Researcher: An arginine flanked by a tyrosine and an aspartate marks this site on the sheet of the ribonuclease ageritin.

The target sequence is: MSESSTFTTAVVPEGEGVAPMAETVQYYNSYSDASIASCAFVDSGKDKIDKTKLVTYTSRLAASPAYQKVVGVGLKTAAGSIVPYVRLDMDNTGKGIHFNATKLSDSSAKLAAVLKTTVSMTEAQRTQLYMEYIKGIENRSAQFIWDWWRTGKAPA

The starting helical minibinder is: MASGLSDEEKERLMREILDEITEEALKELREKGATEVDEEVQEKVFDRIVEAAKKVWGLKGDDLEDYVNRLLLIVLRRLKRRLSQ

How do they meet?

Modeller: All structures and binding outcomes here are computed predictions, with no assay behind them. The binder's third helix sets Glu65 and Asp66 against that target arginine, Arg87. Helix 2 reaches target Arg60 and Leu61, while helix 1 touches the target loop around Val18.

Researcher: What do the binder replacements Asp62Ser, Arg70Lys and Arg78Leu do?

Modeller: Predicted affinity is higher, so this becomes the reference, the design that subsequent replacements build on and are compared with. Ser62 gives up a salt bridge to target Lys95 but hydrogen-bonds to Asp91, probably easing repulsion in an acidic patch. Lys70 keeps a bond to the target's Ala19 backbone, and Leu78 packs against target Val11 and Val12 where arginine made little contact. Their contributions can't be separated.

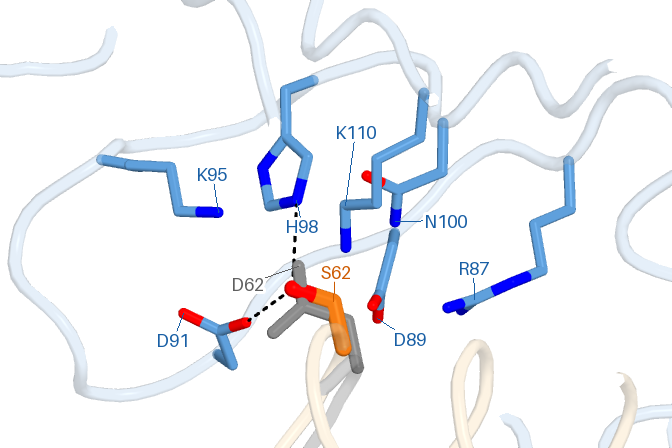
Asp62Ser, with the old side chain gray, the new one orange, and target residues including Asp89, Asp91 and Lys95 blue. These views use one predicted model apiece and draw its polar contacts as dashes; only those that persist from model to model count as bonds in the text.

Researcher: And Glu43Ala with Arg82Ile?

Modeller: The modelled interface improves, and both join the reference. Ala43 loses a salt bridge to target Arg60, while Ile82 rests on target Ala10 where arginine only grazed Val11. Nonpolar packing may outweigh the lost charge pair.

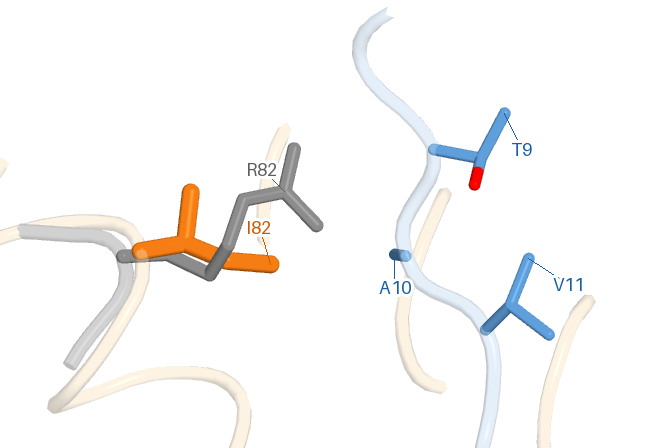
Arg82Ile beside target Thr9, Ala10 and Val11.

Researcher: What about Asn69Leu, Leu72Ile and Lys80Arg?

Modeller: They are predicted to weaken binding, so the reference stands. Leu69 still touches target Tyr57 and Pro84 but cannot hydrogen-bond to the tyrosine. Arg80 loses lysine's bond to the target's Ala78 backbone, and position 72 makes little contact either way. The missing hydrogen bonds are a plausible cause.

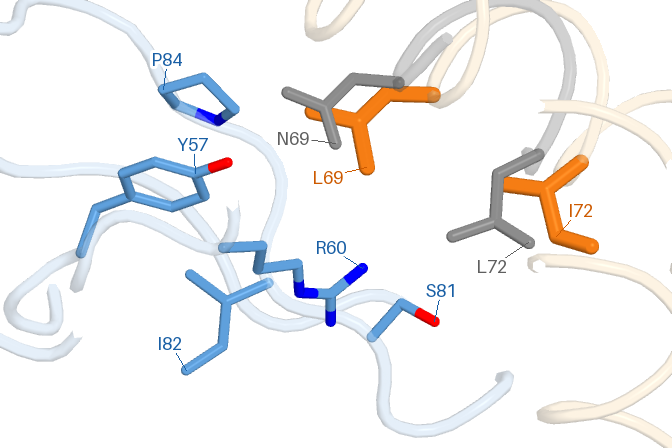
Asn69Leu and Leu72Ile with target Tyr57, Ser81 and Pro84.

Researcher: How do Gln42Leu and Ser62Asp fare?

Modeller: Predicted affinity is lower, and neither is kept. Leu42 settles against target Ser81, which glutamine only brushed. Asp62 returns a negative charge beside target Asp89 and Asp91, likely restoring repulsion.

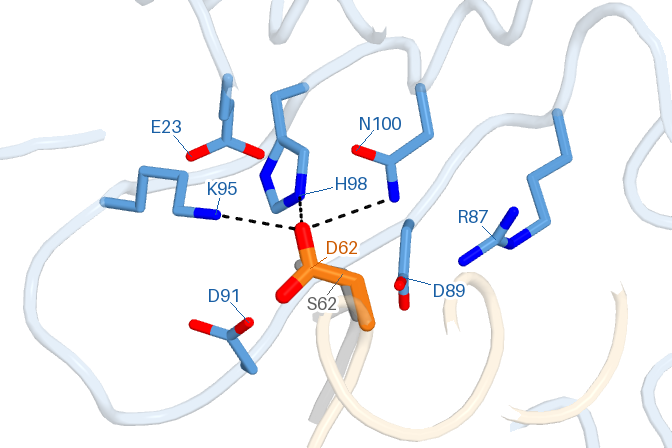
Ser62Asp among target Arg87, Asp89, Asp91 and His98.

Researcher: Suppose Gln42Leu comes with Trp57Arg and Lys70Phe?

Modeller: The modelled interface deteriorates sharply, leaving the reference unchanged. Leu42 again meets target Ser81. Arg57 still touches target Pro20, though without an aromatic face to lay against it. Phe70 gains nonpolar contacts but forfeits the bond to the target's Ala19 backbone. Either loss could matter.

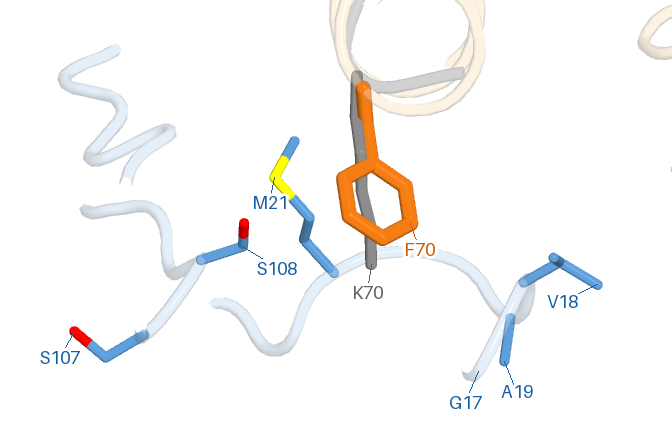
Lys70Phe near target Val18, Ala19 and Met21.

Researcher: What follows from Asp63Asn, Tyr67Glu and Lys70Asp?

Modeller: This is expected to be a far weaker binder, and is dropped. It has no reliable placement, so only the old contacts offer clues. Asp63 paired with target Lys95 and Lys110, while Tyr67 and Lys70 held the backbone of target Val18 and Ala19. Acids would probably serve that loop poorly.

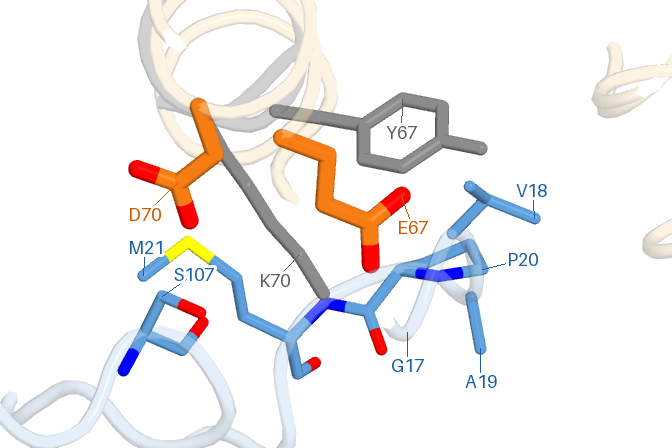
Lys70Asp and Tyr67Glu, overlaid on the earlier design's pose, by target Val18, Ala19 and Pro20.

Researcher: And a round with Phe46Gln and Glu65Trp?

Modeller: Predicted affinity is much lower, so the reference holds. The variant's position is uncertain. Previously, Phe46 covered target Arg60 and Leu61, and Glu65 bonded to target Tyr57, Ser59, Arg87 and the Arg60 backbone. Tryptophan presumably cannot reproduce that carboxylate network.

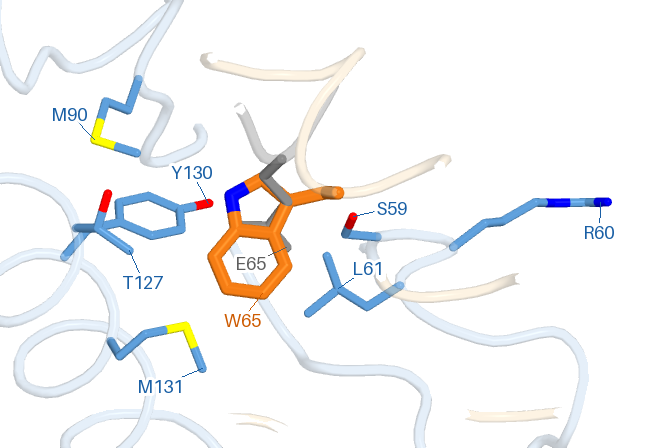
Glu65Trp with target Ser59, Arg60, Leu61 and Tyr130.

Researcher: What does Ser62Asp do alongside Ile74Arg?

Modeller: The pair is predicted to weaken binding greatly, and is discarded. Asp62 again sits by target Asp89. Arg74 forms a salt bridge with target Glu16 but abandons isoleucine's packing on Val12. The new charge pair apparently cannot compensate.

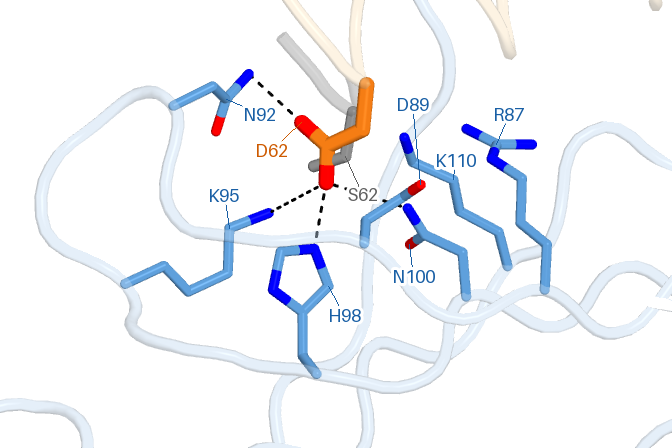
Ser62Asp near target Arg87, Asp89 and His98.

Researcher: How about Phe46Tyr, Glu65Gly and Leu72Tyr?

Modeller: The modelled interface deteriorates severely, and none carries forward. Gly65 has no side chain to sustain glutamate's bonds. Tyr46 retains target Arg60 but loses Leu61, while Tyr72 leans on target Ser81. Emptying the polar site is a likely cost, though it isn't isolated.

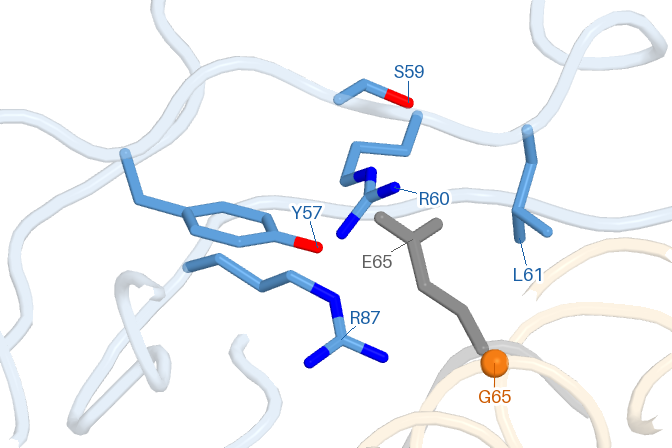
Glu65Gly beside target Tyr57, Ser59 and Arg87.

Researcher: And Phe46Tyr with Glu65Ala?

Modeller: A much weaker binder is expected, so the reference stays. No dependable pose emerges. Alanine suits a helix better than glycine, suggesting that flexibility was not the whole problem in the previous round. Both variants lack the carboxylate, but both also carry Tyr46.

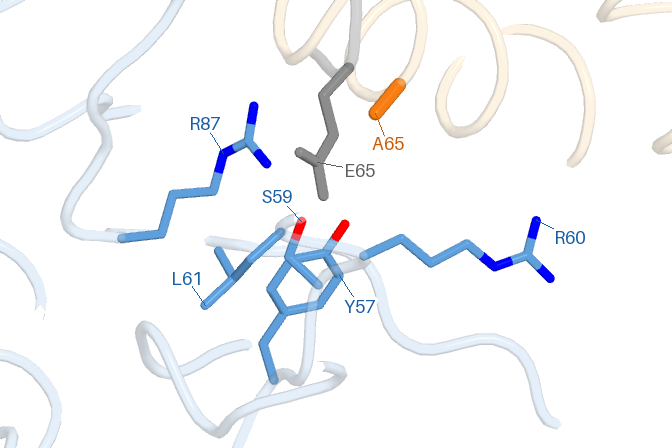
Glu65Ala with target Tyr57, Ser59 and Arg87.

Researcher: What happens with Asp63His and Asp66Leu?

Modeller: Predicted affinity is far lower, and both are set aside. The new contacts can't be trusted, but the old aspartates together formed salt bridges with target Arg87, Lys95 and Lys110. Those positive groups probably need acidic partners.

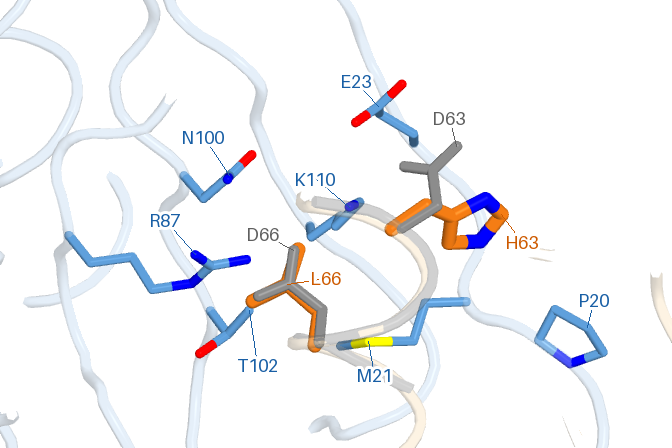
Asp66Leu and Asp63His, superimposed on the earlier design's pose, near target Arg87 and Lys110.

Researcher: Where do Leu18Ile, Trp57Met and Leu78Trp lead?

Modeller: They are predicted to weaken binding and aren't adopted. Ile18 trades target Val18 for Val11, Met57 stays on target Pro20, and Trp78 trades target Ala10 for Phe7. Binder Asp19 also loses its bond to the target's Val12 backbone. All the replacements remain hydrophobic, so shape may be the issue.

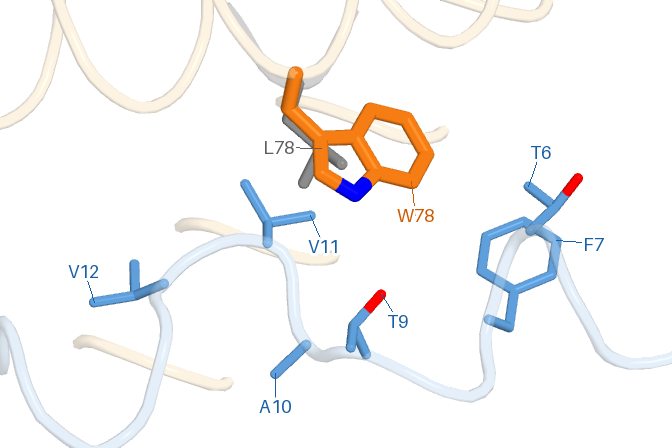
Leu78Trp alongside target Phe7, Ala10 and Val11.

Researcher: What of Ile17Tyr and Leu59Ile?

Modeller: This pair is predicted to strengthen binding and enters the reference. Position 17 has no lasting target contact before or after, and Ile59 touches target Pro20 as leucine did, so their own contacts don't explain it. Elsewhere, binder Glu11 and Met14 gain packing on target Val18, and binder Glu39 pairs with target Arg60.

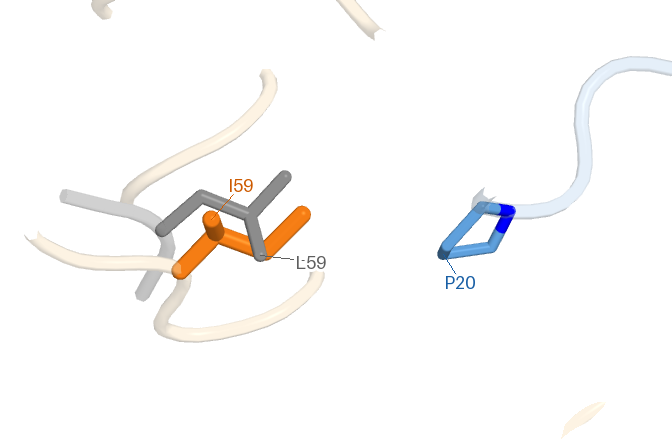
Leu59Ile next to target Pro20.

Researcher: And Ser62Tyr with Leu72Ala?

Modeller: The modelled interface deteriorates badly, and neither is retained. Ser62 bonded to target Arg87, Asp89 and Met90, partly through backbone atoms, whereas Tyr62 holds no steady contact. The ring may be too bulky there. Ala72 loses only a glancing touch on target Ser81.

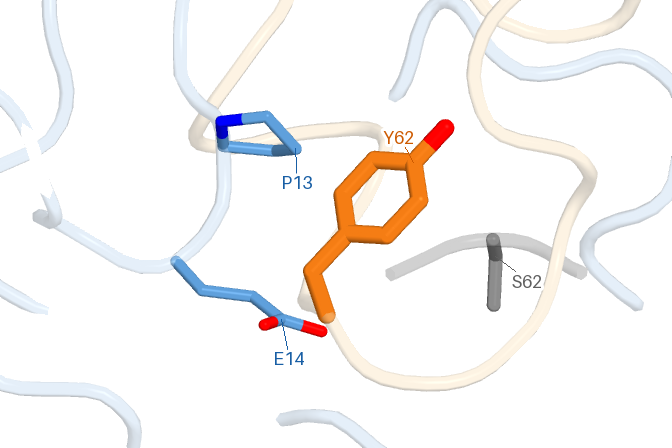
Ser62Tyr, with the old binder laid onto the new pose, near target Pro13 and Glu14.

Researcher: How do Ile74Asp and Arg81Gln compare?

Modeller: Predicted affinity is lower than for the reference, which remains. Isoleucine lay against target Val12 and Glu16. Asp74 still reaches the valine but probably repels the glutamate. Position 81 makes no sustained contact in either form.

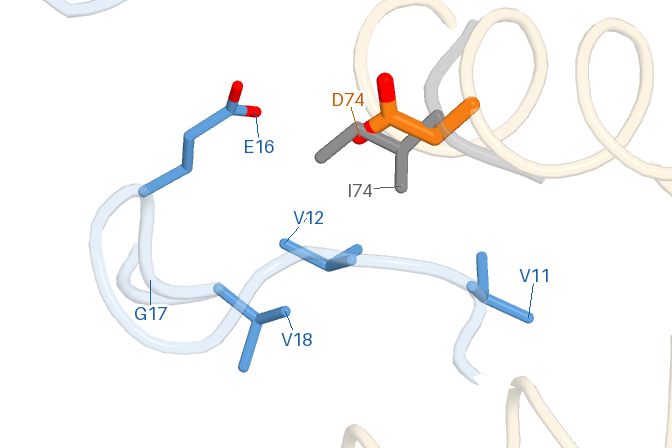
Ile74Asp by target Val12 and Glu16.

Researcher: What comes of Trp57Lys and Glu65Leu?

Modeller: The variant is expected to be a much weaker binder and isn't kept. It cannot be placed confidently. Lysine removes the ring that lay on target Pro20, and leucine cannot make glutamate's polar bonds. Binder Phe46 is intact here, which adds to the case for Glu65 without isolating it.

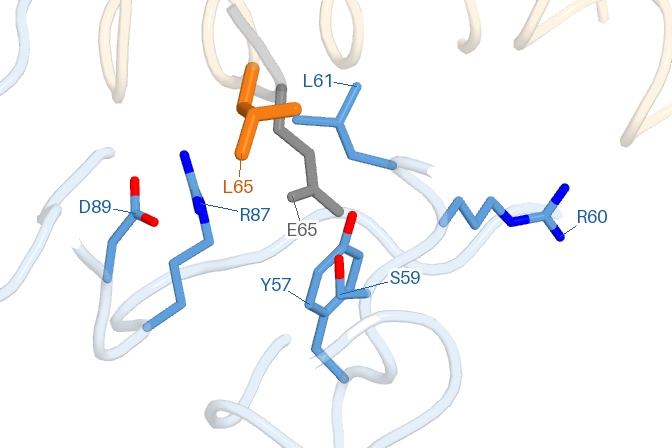
Glu65Leu, mapped onto the earlier design's pose, among target Tyr57, Ser59 and Arg87.

Researcher: And Ala43Trp with Ser62Arg?

Modeller: The modelled interface deteriorates, so the reference is unchanged. Trp43 packs against the target's Arg60 and Tyr67, where alanine hardly reached. Arg62 turns serine's hydrogen bond with target Asp89 into a salt bridge. These gains don't explain the outcome, although binder Glu39 does lose its pairing with target Arg60.

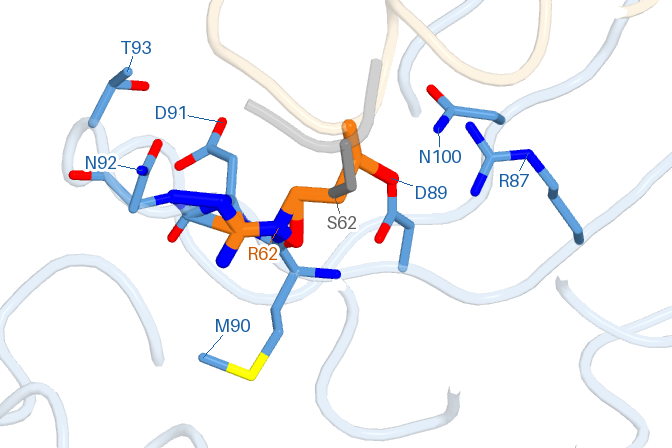
Ser62Arg beside target Asp89, Met90 and Asp91.

Researcher: Which design is best overall?

Modeller: The one carrying Ile17Tyr, Glu43Ala, Leu59Ile, Asp62Ser, Arg70Lys, Arg78Leu and Arg82Ile. Its predicted affinity is far higher than the starting design's, and its interface is confidently modelled.

Its sequence is: MASGLSDEEKERLMREYLDEITEEALKELREKGATEVDEEVQAKVFDRIVEAAKKVWGIKGSDLEDYVNKLLLIVLRLLKRILSQ

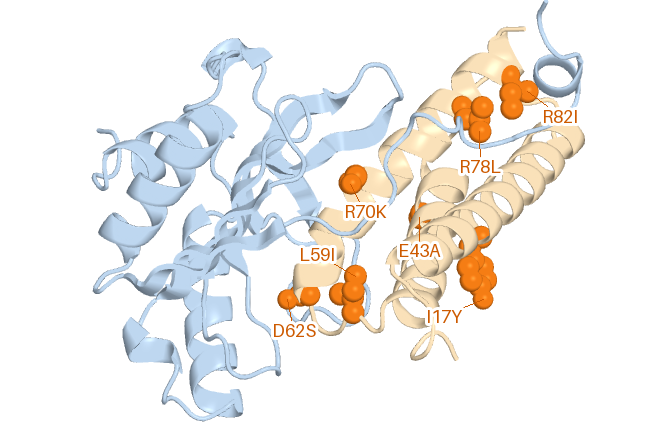
The final complex, with the target pale blue, the binder pale orange, and side chains that differ from the start as orange spheres.

Researcher: So what does this target want from a binder?

Modeller: Replacements always came in groups, so individual preferences are inferences. The predictions favor a polar centre on helix 3: Glu65 for target Tyr57, Ser59 and Arg87, Asp63 and Asp66 for the nearby positive charges, and Asn69 for target Tyr57. Small, neutral serine suits binder position 62, beside target Asp89.

Around that centre, they favor hydrophobic packing: Phe46 on target Leu61, Trp57 and Ile59 on target Pro20, and Ile74, Leu78 and Ile82 along target Ala10 to Val12. Binder Tyr67 and Lys70 supply hydrogen bonds to the target loop's backbone.

They argue against removing the acids at binder positions 63, 65 and 66, putting charge or bulk at 62, charging 57 or 74, and exchanging hydrogen bonds at 69 or 70 for nonpolar contact alone.